Biochemist: The target is the bacterial UPF0102 protein HY575_02460, with this sequence: MSRRQEVAVAGEAAARAFLEARGLRVLASRFRALRGEIDLVAREGSTVVFVEVKTRRTATFGPPEGAVRAPKQRQIAKVAEAFLSASGLRGAPCRFDVVAVDLAAHPARVTWIRDAFPAEGLPLL

The starting binder is this nanobody, numbered sequentially like the target: QVQLVESGGGLVQAEGSLRLSCLVSGDLFSDYGVGWYRQAPGKQREFVARINSVDNTWYADSVRGRFTISKDNSKKTLYLQMGSLQPEDTAVYYCRLGASGVYWGQGTQVTVSS

Co-folded model of the target and the binder:
């Protein structure tokens, strides 16, 4: 496992723990469909939350979030639609969040950006 | 309970301007994304603009460059500054907040005459 892969795994574990501590139920990790992947899928109340996890190890000031660029947003939206269909959750309200994890901080700093981007092509619930 | 109340709609001539406001009661405003959607008669509700908790913004292609979304966390108010309005912008405009569920306002009518 490469160092980059180890950082990604640690960041996703931190994000999962962070969301679960706040009452979200994680439904899937690294869900793959249509040549794309969603890092975490969770539920907050009636809402299905699709989560992009962004992780860094270097000490920098400010949140580690980056804008999710439009091609990635479109890819995530298609994979999300496949998840909703496969899970029998079509029509459920959904949103796309970013969880930014700064592993250089002690303890690791987690920033949760809810509703981080709209889903082009999905129903706007 | 979260309530969203839109205001600022009205009748305006083409190329005119309007500013919409949405007052959000409750504690969710600062932490969740909020946005504007619109629905013209006989059409599906469509995305207009969105702003998230860190002030990143997104716009539908049809309004980019003409509309500006902003918010004031201290007033719990979302704004939409609409410029260069055209008759095809005529719709009911809705404020939306997405949290553990989805919350909508009742809407405000914008009518752009030619």
């Amino acid at each position: 496992m490469s160092r980059r892969q180890e950082v990604a795994v640690a960041g996703e574990a931190a994000a999962r723990a962070f969301l679960e501590a706040r009452g979200l139920r994680v439904l899937a990790s690294r869900f793959r469909a249509l040549r794309g992947e969603i890092d975490l899928v969770a539920r907050e109340g009636s809402t299905v939350v699709f989560v992009e996890v962004k992780t860094r190890r270097t000490a920098t000031f400010g949140p580690p979030e980056g804008a999710v660029r439009a091609p990635k947003q479109r890819q995530i939206a298609k994979v999300a639609e496949a998840f909703l269909s496969a899970s029998g959750l079509r029509g459920a309200p959904c949103r796309f969040d970013v969880v930014a994890v700064d592993l250089a901080a002690h303890p690791a700093r987690v920033t949760w950006i809810r509703d981080a981007f709209p889903a082009e092509g999905l129903p706007l619930l | 309970q979260v309530q969203l109340v839109e205001s600022g709609g009205g009748l305006v001539q083409a190329e005119g301007s309007l500013r919409l406001s949405c007052l959000v009661s409750g504690d969710l405003f600062s932490d969740y994304g909020v946005g504007w959607y619109r629905q013209a008669p006989g059409k599906q509700r469509e995305f207009v603009a969105r702003i998230n908790s860190v002030d990143n913004t997104w716009y539908a292609d049809s309004v980019r460059g003409r509309f500006t979304i902003s918010k004031d966390n201290s007033k719990k108010t979302l704004y939409l500054q609409m410029g260069s309005l055209q008759p095809e912008d005529t719709a009911v405009y809705y404020c939306r907040l997405g949290a553990s569920g989805v919350y909508w306002g009742q809407g405000t009518q914008v009518t752009v005459s030619s």

Structural biologist: Every structure and outcome we discuss is computed, not measured.

Biochemist: The first trial changes binder Val54 to Ile and Gly101 to Arg. What happens?

Structural biologist: The predicted effect is positive, so this becomes the reference, the best design so far, against which the next trial is judged. In CDR2, Ile54 keeps valine's nonpolar contact with target Ile113. In CDR3, Arg101 only grazes target Ser46 and Thr47, losing glycine's backbone hydrogen bond to the latter. Binder Asn52 gains contact with target Asp115, while binder Arg96 loses its hydrogen bond to target Leu125. These contacts don't clearly explain the gain.

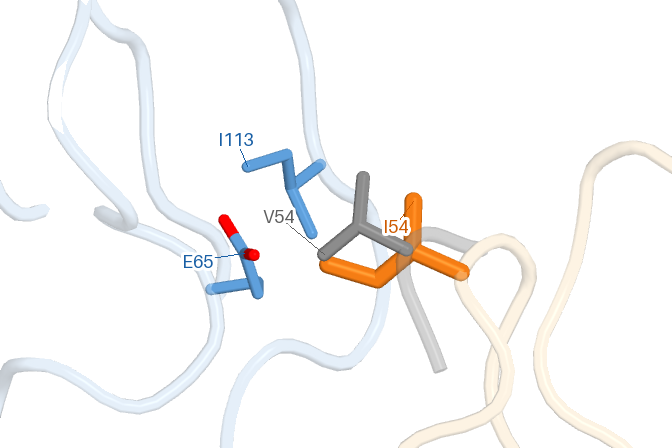
Val54 to Ile near target Glu65 and Ile113, with the old side chain gray, the new one orange and target residues blue. Throughout, dashed lines are the polar contacts of just the one model drawn; a bond that most other predictions lack is treated as absent in the text.

Biochemist: What about Ile54 to Lys, Ala99 to Gly and Val102 to Asp?

Structural biologist: Together they have a negative predicted effect, and the reference stays. All three positions keep their partners, though binder Tyr32 stops resting against target Glu44. Lys54 and Asp102 put charges against the target's nonpolar Ile113 and Pro93, respectively, and glycine may loosen CDR3. Any of these could contribute.

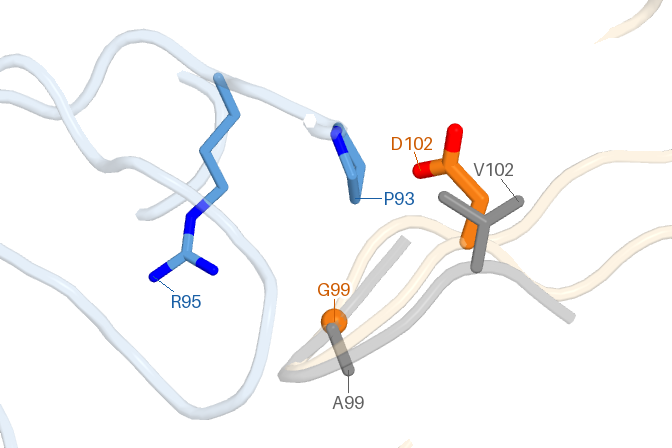
Ala99 to Gly and Val102 to Asp, with target Pro93 and Arg95.

Biochemist: And Ala99 to Ser alone?

Structural biologist: The predicted effect is strongly negative, so alanine stays. Its backbone hydrogen-bonds to target Thr47 and Arg95, whereas the serine variant cannot be placed reliably on the target. The added hydroxyl may be awkward in this version of the loop, but there are no contacts to confirm that.

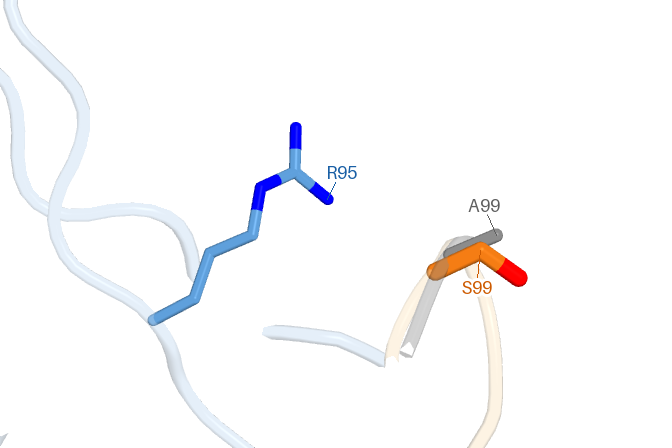
Ala99 to Ser beside target Arg95.

Biochemist: How does Tyr32 to Gln, in CDR1, fare?

Structural biologist: It has a large negative predicted effect and is dropped. Tyrosine hydrogen-bonds to target Glu44 and Arg114 and lies against both, as well as target Arg95. With glutamine, no dependable binding arrangement emerges. Glutamine can form hydrogen bonds too, but probably lacks the reach and flat surface needed here.

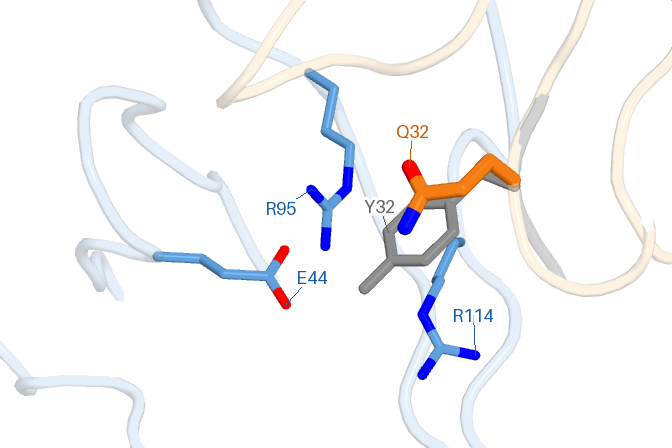
Tyr32 to Gln laid onto the earlier design's pose, with target Glu44, Arg95 and Arg114.

Biochemist: Next come Gly33 to Ser, Gly98 to Leu and Ala99 to Ser.

Structural biologist: Their predicted effect is positive, and all three enter the reference. Ser33 hydrogen-bonds to target Asp115, which glycine hardly reached. Leu98 lies against target Arg95, where glycine had no steady partner; arginine's hydrocarbon stem can suit a nonpolar neighbour. Ser99 keeps alanine's backbone bonds. Binder Arg101 gains a backbone bond to target Thr47, and binder Tyr32 loses contact with target Arg95. Since Ser99 was harmful alone, its effect apparently depends on the accompanying substitutions.

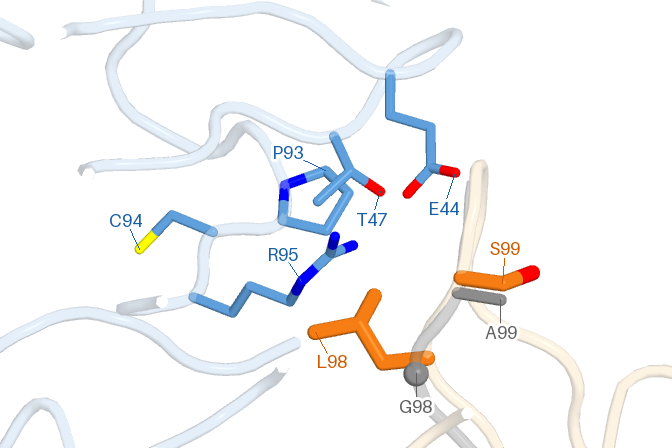
Ala99 to Ser and Gly98 to Leu, with target Glu44, Thr47, Pro93, Cys94 and Arg95.

Biochemist: What do Asp31 to Tyr, Tyr32 to Trp and Arg96 to Phe do?

Structural biologist: The predicted effect is strongly negative, leaving the reference unchanged. Position 31 loses its backbone hydrogen bond to target Arg114. Trp32 still touches that arginine but lacks tyrosine's hydrogen bonds to it and to target Glu44. Meanwhile, binder Phe96 and Val102 settle against target Leu125. The CDR1 losses look like the cause, though this trial cannot separate the substitutions.

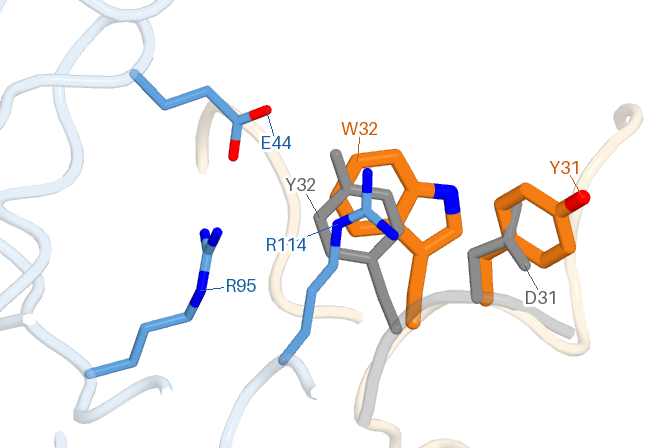
Tyr32 to Trp and Asp31 to Tyr, with target Glu44, Arg95 and Arg114.

Biochemist: And Trp58 to Tyr, Leu98 to Arg and Ser100 to Ala?

Structural biologist: That set is discarded, with a strongly negative predicted effect. In the reference, Trp58 covers target Ala116, Phe117 and Pro118, Leu98 meets target Arg95, and Ser100 pairs its backbone with target Ser46 and Thr47. The variant has no trustworthy placement. A smaller ring at 58 or charge repulsion between binder Arg98 and target Arg95 are possible reasons.

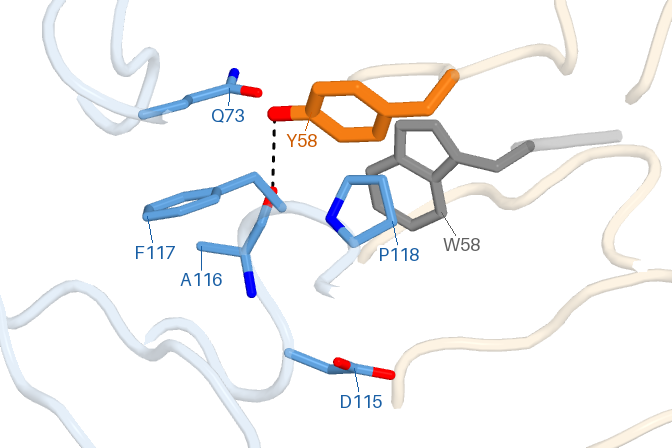
Trp58 to Tyr, with target Gln73, Asp115, Ala116, Phe117 and Pro118.

Biochemist: What comes of Arg50 to Ile, in CDR2?

Structural biologist: The predicted effect is about neutral, and the reference keeps arginine. Its salt bridge to target Asp115 disappears, with isoleucine only brushing that residue and target Pro118. However, binder Tyr37 gains a hydrogen bond to target Glu120, which binder Phe47 now contacts too. Either these compensate or the salt bridge contributes little.

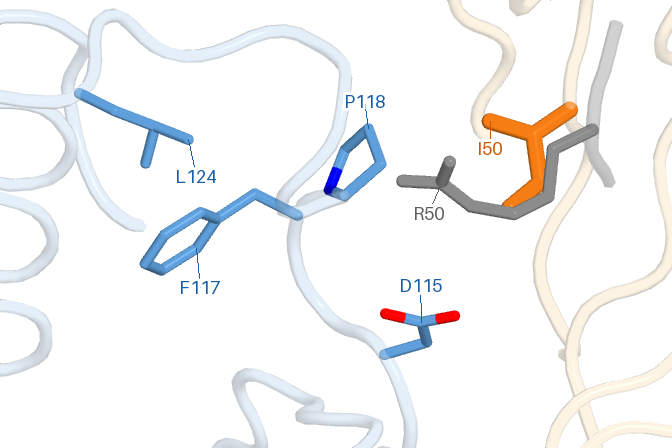
Arg50 to Ile, with target Asp115, Phe117, Pro118 and Leu124.

Biochemist: Take Tyr32 to Met, Ile54 to Tyr and Leu98 to Val.

Structural biologist: Here the predicted effect is strongly negative, and none is kept. The modelled complex is too uncertain to show new contacts. Methionine lacks the hydroxyl that tyrosine offers target Glu44 and Arg114, Tyr54 may crowd target Ile113, and valine may fall short of target Arg95.

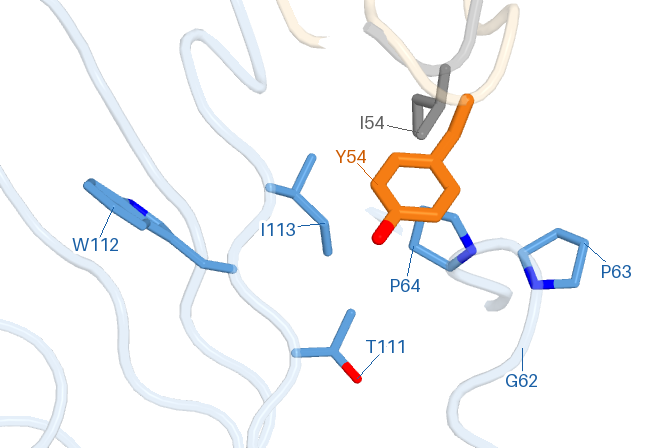
Ile54 to Tyr, with target Pro63, Pro64, Thr111, Trp112 and Ile113.

Biochemist: How about Tyr32 to His with Leu98 to Met?

Structural biologist: A large negative predicted effect rules the pair out. His32 touches target Arg114 but loses tyrosine's hydrogen bonds. Met98 retains target Arg95 and also reaches target Leu125, yet binder Ser100 loses much of its backbone bonding to target Ser46 and Thr47. The disturbance thus seems to spread beyond the substituted positions.

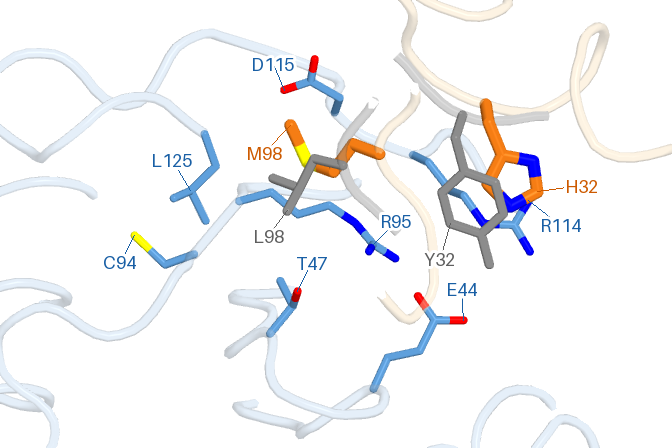
Leu98 to Met and Tyr32 to His, with target Glu44, Thr47, Arg95, Arg114 and Leu125.

Biochemist: What does Arg96 to Phe do by itself?

Structural biologist: Its predicted effect is positive, and Phe96 joins the reference. Arginine only skimmed target Leu125, whereas phenylalanine sits against it, and binder Val102 now does too. An uncharged ring plausibly suits that leucine better. This also points to the CDR1 substitutions as the trouble in the earlier trial containing Phe96.

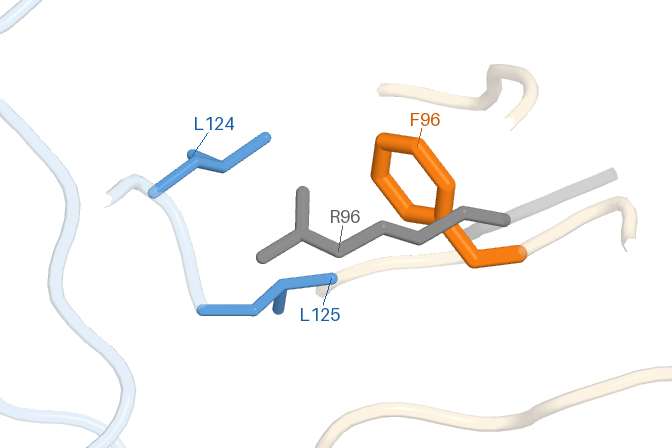
Arg96 to Phe beside target Leu124 and Leu125.

Biochemist: And Ser53 to Arg, Ser99 to Trp and Arg101 to Glu?

Structural biologist: The predicted effect is strongly negative, so the reference stands. Position 53 loses its faint contact with target Arg114, and Trp99 loses serine's backbone bond to target Thr47. Position 101 trades its bond to that threonine for hydrogen bonds to target Ser46. Binder Tyr32 also loses its bonds to target Glu44 and Arg114, perhaps because the bulky tryptophan intrudes nearby.

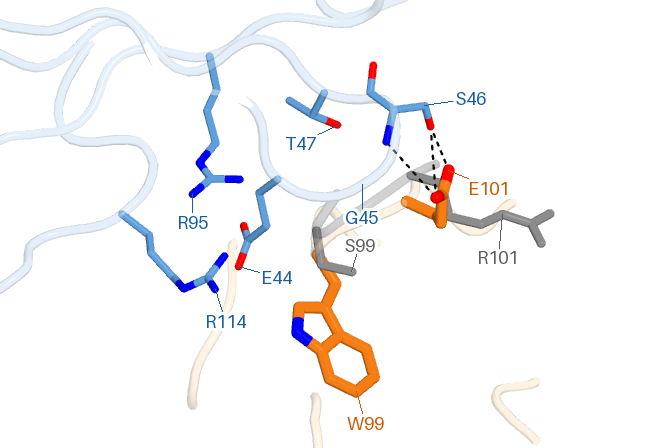
Ser99 to Trp and Arg101 to Glu, with target Glu44, Ser46, Thr47, Arg95 and Arg114.

Biochemist: What about Tyr32 to Trp alone?

Structural biologist: It is strongly negative in predicted effect, and tyrosine stays. Tryptophan makes no lasting contact, giving up target Glu44 and Arg114, and binder Phe96 comes away from target Leu125. Being aromatic is apparently not enough; tyrosine's size and hydroxyl position probably matter.

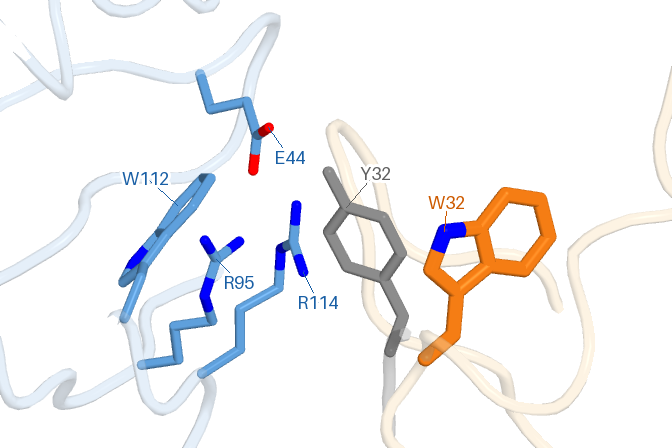
Tyr32 to Trp, with target Glu44, Arg95, Trp112 and Arg114.

Biochemist: Now Asp31 to Glu, Ile54 to Met and Ser99 to Thr?

Structural biologist: Their predicted effect is strongly negative, and they are dropped. Glu31 loses the backbone bond to target Arg114, and Met54 has only a glancing contact with target Ile113. Thr99 preserves the backbone bond to target Thr47. Each substitution conserves chemical character, so shape may be the issue, though none can be singled out.

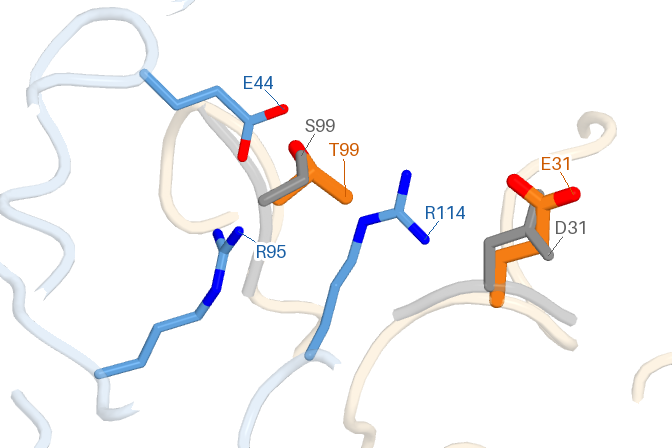
Ser99 to Thr and Asp31 to Glu, with target Glu44, Arg95 and Arg114.

Biochemist: What follows from Tyr32 to Ile, Leu98 to Ile and Ser100 to Pro?

Structural biologist: A strongly negative predicted effect, so nothing carries forward. Without a credible complex, I can only reason from chemistry. Ile32 cannot replace tyrosine's hydrogen bonds, and Ile98 branches differently where leucine meets target Arg95 and Leu124. Proline lacks a backbone NH, which could disrupt pairing with target Ser46 and Thr47.

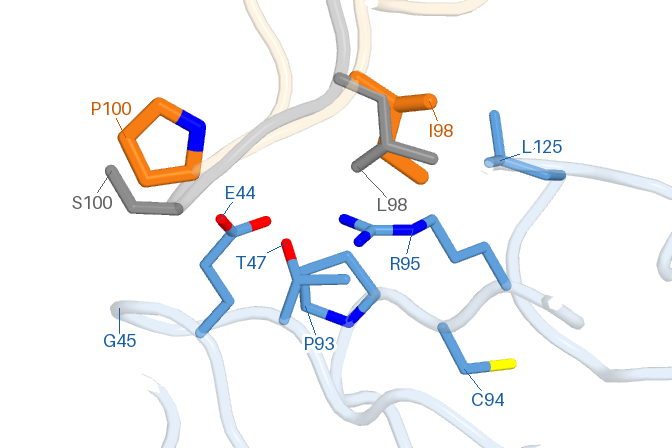
Leu98 to Ile and Ser100 to Pro, with target Glu44, Thr47, Pro93, Arg95 and Leu125.

Biochemist: And Asp31 to Asn, Tyr32 to Leu and Ser33 to Tyr?

Structural biologist: The predicted effect is strongly negative, and the reference holds. The original residues hydrogen-bond to target Glu44, Arg114 and Asp115, while the variant finds no convincing position. Leucine removes a hydroxyl, and tyrosine may be too large where Ser33 meets the target's aspartate.

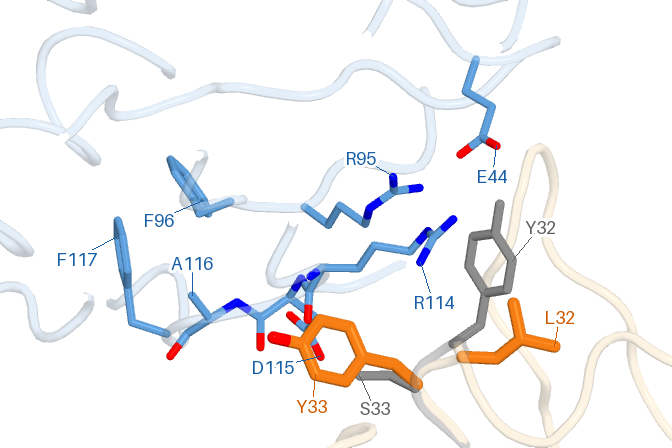
Ser33 to Tyr and Tyr32 to Leu laid onto the earlier design's pose, with target Glu44, Arg95, Arg114 and Asp115.

Biochemist: How does Ser100 to Asn turn out?

Structural biologist: Its predicted effect is essentially neutral, so serine remains. Asparagine keeps both the contact with target Glu44 and the backbone pairing with target Ser46 and Thr47. Those bonds use the binder's main chain, which probably explains why another small polar residue serves.

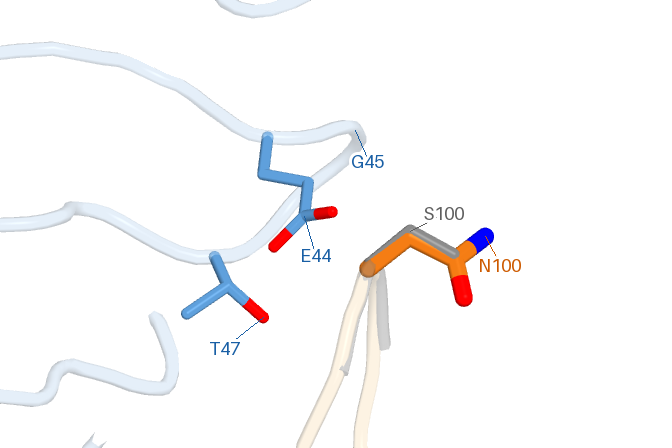
Ser100 to Asn, with target Glu44, Gly45 and Thr47.

Biochemist: And Leu98 to Gly?

Structural biologist: This reversion has a large negative predicted effect, so leucine stays. Its contacts with target Arg95 and Leu124 vanish, and glycine merely brushes target Leu125. Binder Arg101 loses its backbone bond to target Thr47, and binder Val102 and Trp104 leave target Pro93 and Leu125, respectively. Binder Trp58 does gain contact with target Asp115. Leucine seems both to fill space and to steady CDR3.

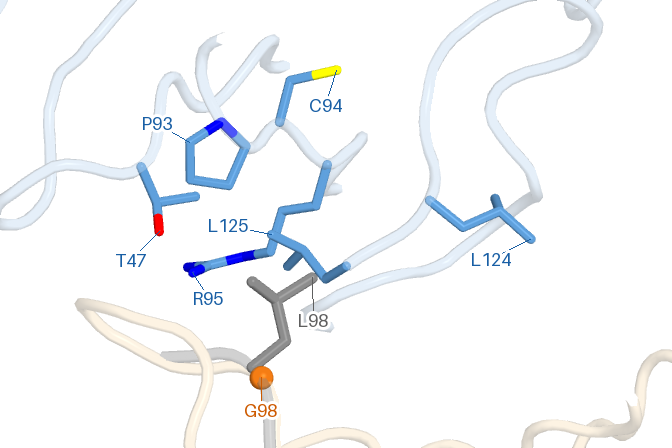
Leu98 to Gly, with target Thr47, Pro93, Arg95, Leu124 and Leu125.

Biochemist: Which design is best overall?

Structural biologist: The reference carrying Ser33, Ile54, Phe96, Leu98, Ser99 and Arg101. It is predicted to be far better than the start, with a confidently modelled interface. Its sequence is: QVQLVESGGGLVQAEGSLRLSCLVSGDLFSDYSVGWYRQAPGKQREFVARINSIDNTWYADSVRGRFTISKDNSKKTLYLQMGSLQPEDTAVYYCFLLSSRVYWGQGTQVTVSS

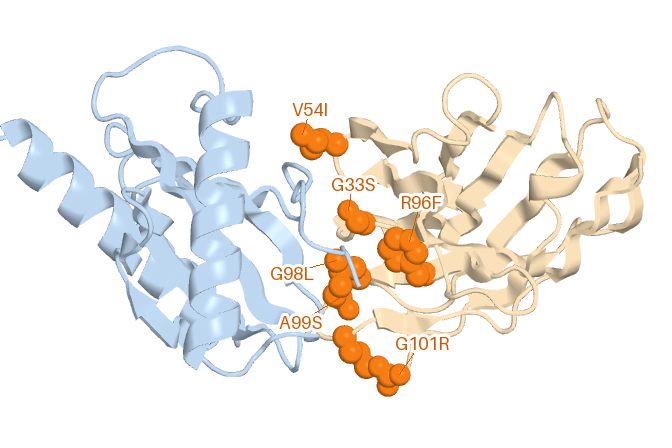
The final complex, with the target pale blue, the binder pale orange and side chains that differ from the start as orange spheres.

Biochemist: So what does this target want from a binder?

Structural biologist: The predictions favor binder Tyr32 hydrogen-bonding to target Glu44 and Arg114; every trial replacing it fares far worse. They also favor nonpolar side chains in CDR3, with Leu98 against target Arg95 and Leu124, and Phe96 against target Leu125. Single substitutions support all three choices.

The backbone of binder positions 99 to 101 holds target Ser46 and Thr47. Small residues appear preferable at 99, with serine tolerated only alongside Ser33 and Leu98 in these trials, while 100 accepts serine or asparagine. Binder Asp31, Ser33, Ile54 and Trp58 line the target stretch from Ile113 to Pro118, though their support comes only from combined substitutions. The salt bridge from binder Arg50 appears replaceable.

The predictions argue against replacing Tyr32 or removing the side chain at 98. More tentatively, they disfavor bulk at binder positions 33 and 99, proline at 100, and charge at 54, 98 or 102.